Side-chain changes in a minibinder against an S1 motif protein

A loop tryptophan, with its broad aromatic ring, is the most distinctive residue of the site examined here on the S1 motif domain-containing protein from Actinocorallia. The candidate partner is a helical minibinder of 63 residues. All structures and outcomes below are model predictions, not experimental results.

Target sequence: MQRFEVESLALLPGQRVQAKVLSHEPWGLMTSIEGYEHLGSSIDLFQQGAPPPSHEQWPELYPVGSAIDAVVMRISREHAPAWVRLSIRPEELQAFRVMCDFCLKSTILSPGGDGLVLDIRSNDGAGATTVIAHRECLVERVSPGSVGQQARIRKVGRP

Starting binder: MDSYELFDKVYELYKKLLEEGKTPEEITREIFKELGFDKLSDEEKIYVQQLLESFHYIFLGID

Modelled complex:
Amino acid sequence: MQRFEVESLALLPGQRVQAKVLSHEPWGLMTSIEGYEHLGSSIDLFQQGAPPPSHEQWPELYPVGSAIDAVVMRISREHAPAWVRLSIRPEELQAFRVMCDFCLKSTILSPGGDGLVLDIRSNDGAGATTVIAHRECLVERVSPGSVGQQARIRKVGRP
Amino acid sequence: MDSYELFDKVYELYKKLLEEGKTPEEITREIFKELGFDKLSDEEKIYVQQLLESFHYIFLGID
């Protein structure tokens, strides 16, 4: 599938997506990813060892037609259509994501991602820490123009 | 076939074959044979394939 190969290469493991619940199945949720409706996708809730929420709770927790924040775990291409496996488990969200220290939602630190690494040091040099931020979260919380000055300086200072 | 009926049938077969020590390939082959996979609708085929991939991952750790 030529279209799948192009679009699936745009999806990465660890990427957050909005998954619309299409149906409840005994093993989990059939879903549709906004912008990738030609791909199959699902959330596996059936597990050995770590039981999911009771199936009776799913209509309230995961209503059909609702959107769920999920993370891409893997993409299977062995069969048509190609299939995206998603997770909503807190452990897996944390394992694949670095949390924004401003909004506590996940970021992607790879090139082209939305995460920034900020090294903050005390003026006396006694303390240093690293925080992770969405670019937008940083911009929203600094003085107007501070990050824009960086962007404006970068545009002007390029030459 | 109703997806819950299909799930139950595949799950019971999967557990049995797993207890018999069958490989993932043997499990898939025997389940396809028992279901008459080639006679399933396209939607049913996709469902069974995705269910087996889930079971291989959950029970055997295979992607």

Every change is made to the binder, and each mutant is built on and compared with the current lead. The first lead is the starting design, which the model cannot place reliably on the target.

1. Following K33R and E53S, the binder is predicted to bind less tightly. The first change keeps a positive charge in helix 2, and the second removes a negative one from helix 3. Neither design docks convincingly, so contacts offer no explanation.

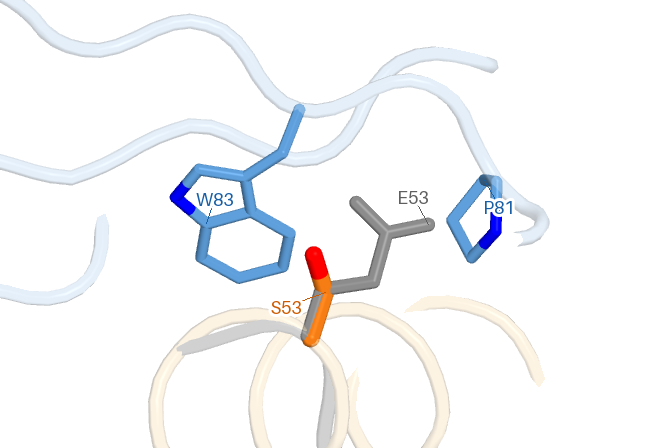
E53S near target Pro81 and Trp83, with the old side chain gray, the new one orange and target residues blue. In every panel, a dashed line is a polar contact in that particular model; some don't hold up in repeat predictions, and the text doesn't count them.

2. Against the current lead, Q50W with I58T is predicted to make a poorer binder. Helix 3 gains a bulky ring and trades a hydrophobic side chain for a small polar one, but placement remains too uncertain to say why this fails.

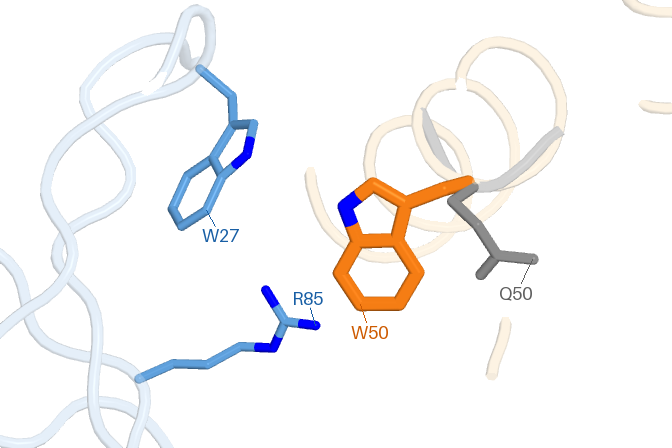
Q50W beside target Trp27 and Arg85.

3. For K9I, E25K, I58S and I62V together, the computed outcome is positive for binding. A credible complex emerges, with binder Ser58 in helix 3 lying against target Phe46 and hydrogen bonding to the backbone of Gly49. The other new residues make no lasting target contact. The hydroxyl, which isoleucine lacks, may help seat the helix, although no change is isolated. This mutant becomes the lead.

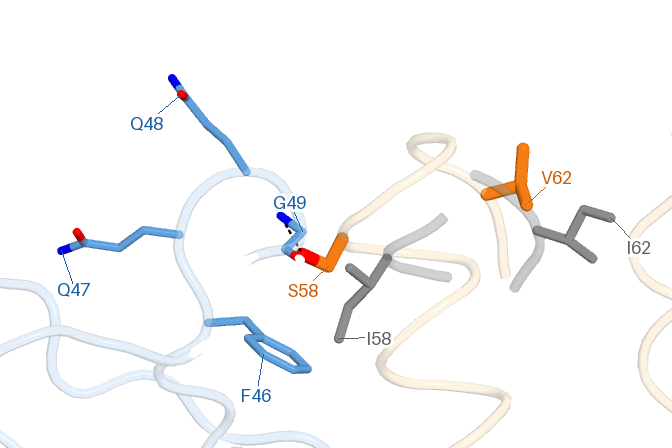
I58S and I62V with target Phe46, Gln47, Gln48 and Gly49.

4. Here is what Y4K, Y11L, Q50R and E53S do: they sharply lower predicted affinity. In the lead, binder Tyr4 and Tyr11 in helix 1 hydrogen bond to the target backbone at His24 and Gly49, respectively, while binder Gln50 hydrogen bonds to target Arg85 and Glu53 forms a salt bridge with it. The mutant has no reliable placement, and any of these losses could contribute.

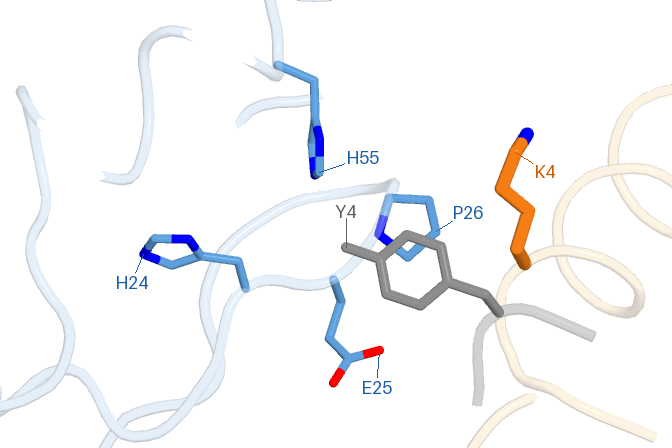
Y4K with target His24, Glu25, Pro26 and His55.

5. The prediction for Q50R, E53S, S58M and D63S is that binding is far down. The changes remove the hydroxyl of binder Ser58 and the salt bridges from binder Glu53 and Asp63 to target Arg85 and Arg74. They also put a positive charge where Gln50 meets Arg85, which may help explain why no dependable complex forms.

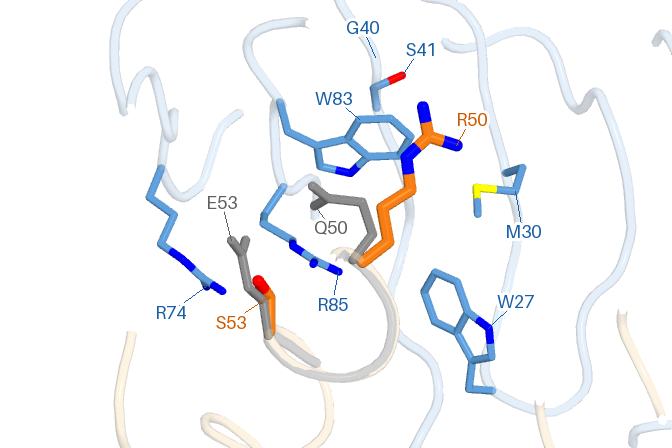
Q50R and E53S near target Trp27, Trp83 and Arg85.

6. Following S3Q, Q50A, S58M and F59Q, the binder is expected to bind much less tightly, and its position becomes uncertain. Alanine cannot reproduce the side-chain hydrogen bond from binder Gln50 to target Arg85, nor methionine that of Ser58. The contacts of binder Ser3 with target Glu25 and of binder Phe59 with target Gly49 are also at stake.

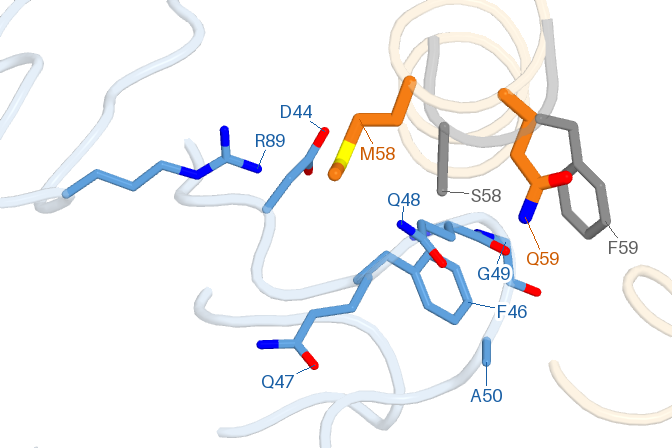
S58M and F59Q near target Phe46, Gln47 and Gly49.

7. F7L with S54I is predicted to leave a far poorer binder, with no settled orientation. In the lead, binder Phe7 rests against target Pro26, Trp27 and Phe46, and binder Ser54 hydrogen bonds to target Asp44 and Arg85. Leucine probably covers the ring cluster less well, and isoleucine offers the charged pair no polar partner.

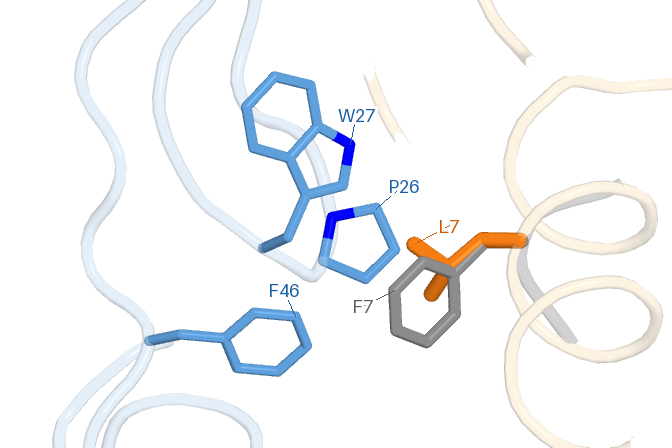
F7L with target Pro26, Trp27 and Phe46.

8. For Q50M with E53S, the computed outcome is strongly negative for binding, and docking is again unreliable. Methionine might preserve the packing of binder Gln50 on target Trp83, but it lacks the amide. Giving up both that amide and the Glu53 salt bridge plausibly leaves target Arg85 poorly satisfied.

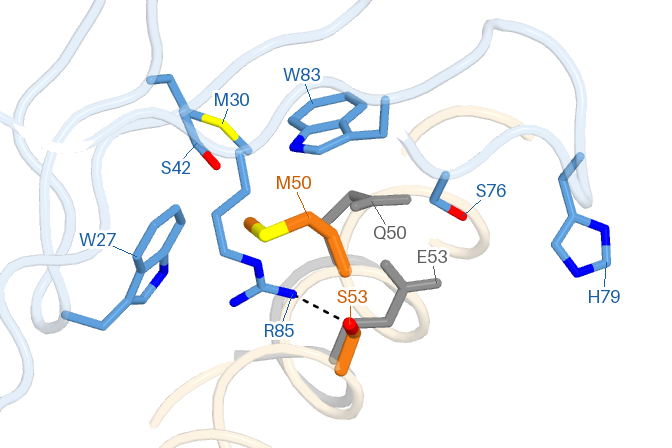
Q50M and E53S near target Trp27, Trp83 and Arg85.

9. Y4K and L51M raise predicted affinity. Binder Lys4 abandons the tyrosine's contacts with target His24, Glu25, Pro26 and His55, which are evidently dispensable here. Binder Met51, like the leucine, lies on target Trp27, and its flexible chain may fit the ring better. Elsewhere, binder Tyr57 and Ser58 gain hydrogen bonds to target Glu92 and the Gln48 backbone, respectively, while Ser54 loses its bond to Arg85. Both changes are carried forward.

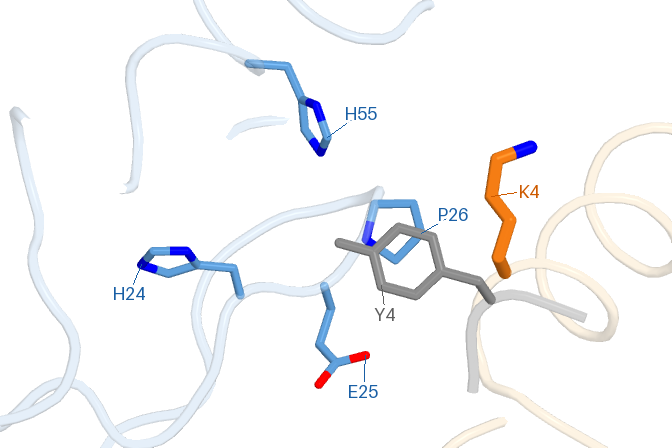
Y4K with target His24, Glu25, Pro26 and His55.

10. With Q49E, Q50R, E53I and F55Y, predicted binding is far down, and no clear complex remains. In the current lead, binder Gln49 touches target His79, binder Phe55 packs against target Phe46, and binder Glu53 now only grazes the target's two arginines. Setting Arg50 beside target Arg85 is again a plausible cause, though one of several.

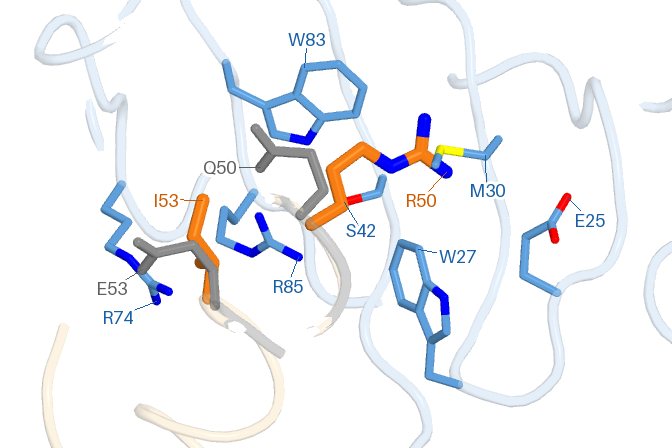
Q50R and E53I near target Arg74, Trp83 and Arg85.

11. Following Y11L and Y47D, the binder is predicted to bind far less tightly and loses its defined placement. Binder Tyr11 covers target Phe46 in the lead, while Tyr47 in helix 3 packs against target Glu25, Trp27 and Met30 and hydrogen bonds to the first two. Both rings disappear, and aspartate may additionally repel target Glu25.

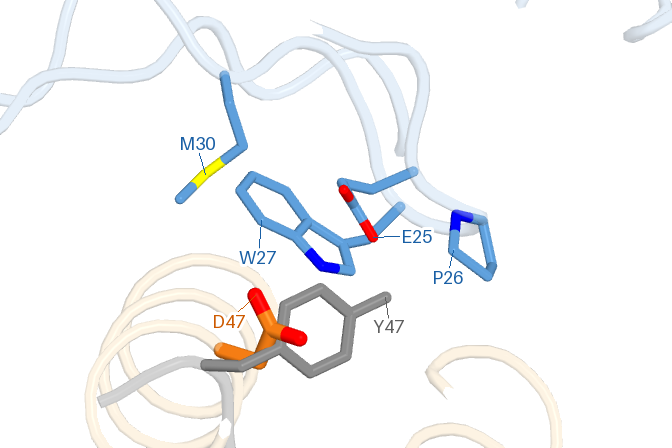
Y47D with target Glu25, Pro26, Trp27 and Met30.

12. Y47L with Q50E is predicted to give a much poorer binder, which the model cannot position. Leucine keeps position 47 hydrophobic but lacks the tyrosine's ring and hydroxyl. Glutamate at 50 might seem suited to target Arg85, yet any such benefit fails to rescue the pair.

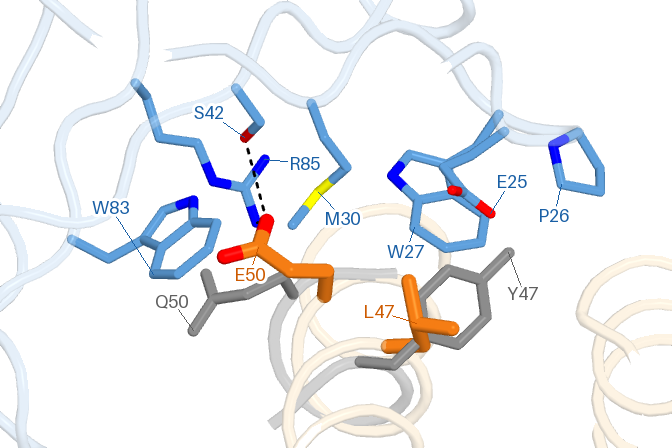
Y47L and Q50E near target Glu25, Trp27 and Arg85.

13. For S3K with E53S, the computed outcome is strongly positive for binding. Binder Ser53 hydrogen bonds to target Arg85 through both side chain and backbone, where glutamate made only marginal contact, while Lys3 has no steady partner. The binder shifts, bringing Gln50 onto target Met30 and Tyr57 onto Asp44 and Gln47, as Ile46 leaves Pro81 and Trp83. Serine may permit a closer approach, but its earlier failures in other combinations suggest that context matters. This mutant becomes the lead.

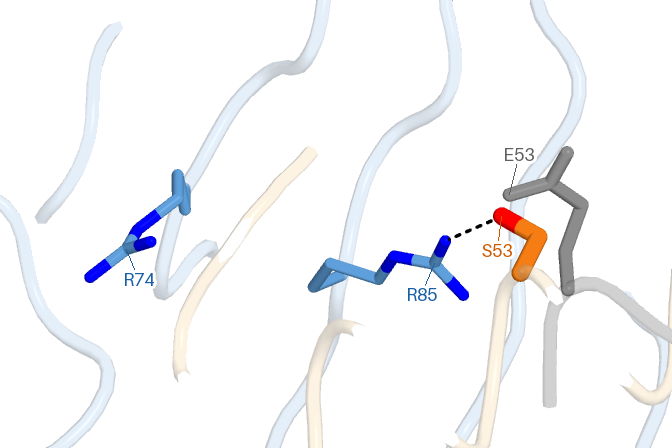
E53S with target Arg74 and Arg85.

14. S53E and S58H greatly lower predicted affinity. Binder Glu53 merely brushes target His79 and Arg85, losing the serine's hydrogen bonds. Binder His58 adds contacts with target Gln48, but the binder moves, and the packing just gained by Gln50 and Tyr57 is lost. Larger residues at these positions may hold the helix out of its better seat.

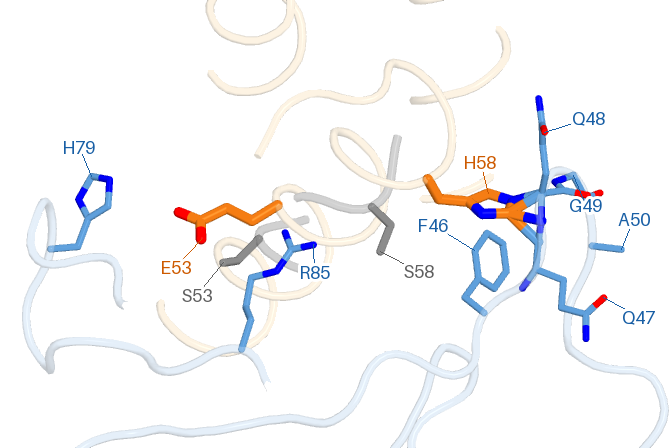
S58H and S53E with target Phe46, Gln47, Gln48 and Arg85.

15. The prediction for F55P with D63N is that binding is far down, with no trustworthy complex. Proline removes a binder ring from target Phe46 and probably distorts helix 3. Asparagine would relieve the like-charge approach of binder Asp63 to target Glu78, but forfeits the salt bridge with Arg74.

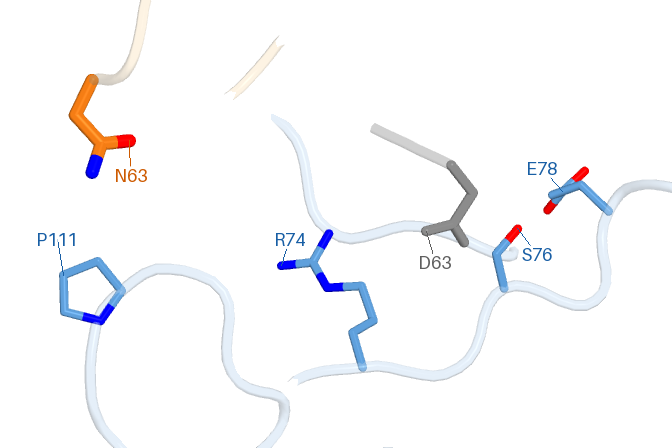
D63N near target Arg74, Ser76 and Glu78.

16. Following M51F and S54E, the binder is expected to bind much less tightly, and its placement is lost. Binder Met51 and Ser54 both adjoin target Trp27 in the lead, so larger residues may crowd it. Glutamate would also face target Asp44 with a like charge in place of the serine's hydrogen bond.

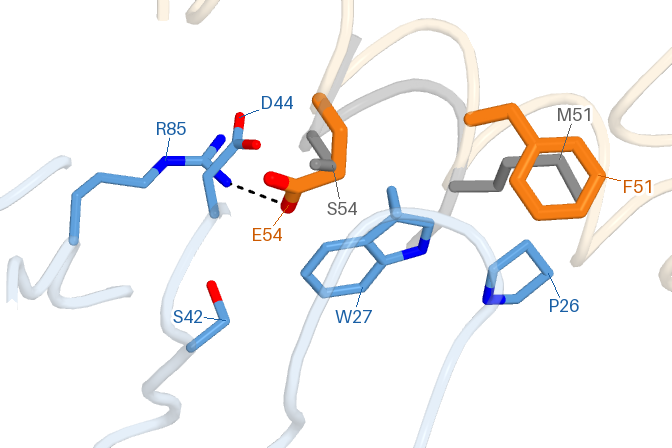
S54E and M51F near target Trp27, Asp44 and Arg85.

The best design overall is mutant 13, which carries S3K, Y4K, K9I, E25K, L51M, E53S, I58S and I62V. It is predicted to bind far better than the starting design, through a confidently modelled interface.

Final binder: MDKKELFDIVYELYKKLLEEGKTPKEITREIFKELGFDKLSDEEKIYVQQMLSSFHYSFLGVD

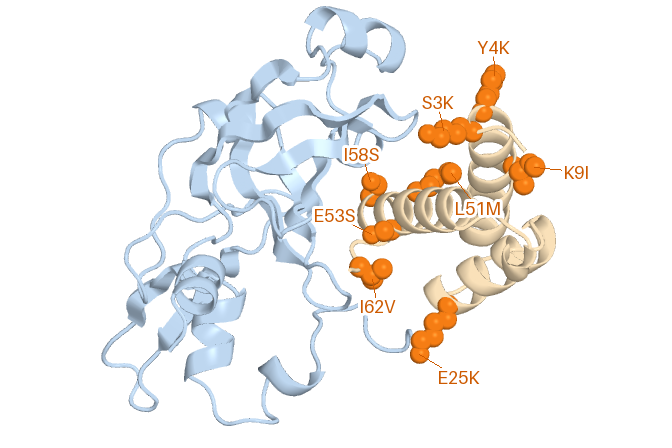
The final complex, with the target pale blue, the binder pale orange and side chains that differ from the start as orange spheres.

The predictions favor a binder that covers the target's rings and meets its polar groups with small side chains, although no change is tested alone. Target Phe46 is met by aromatic residues at binder positions 7, 11, 55 and 59, and target Trp27 by Tyr47 and Met51, with Tyr47 also hydrogen bonding to Glu25. Serines at binder positions 53, 54 and 58 suit target Arg85, Asp44 and the Gln47 backbone, respectively. Binder Tyr57 spans target Asp44, Gln47 and both arginines, and Asp63 supplies a negative charge for Arg74. Glutamine is favored at binder position 50, beside target Met30, since every mutant replacing it fares worse. The predictions weigh against bulk at the three serines, proline in helix 3, loss of the interface's aromatic rings, and like charges facing target Glu25, Asp44 or Arg85.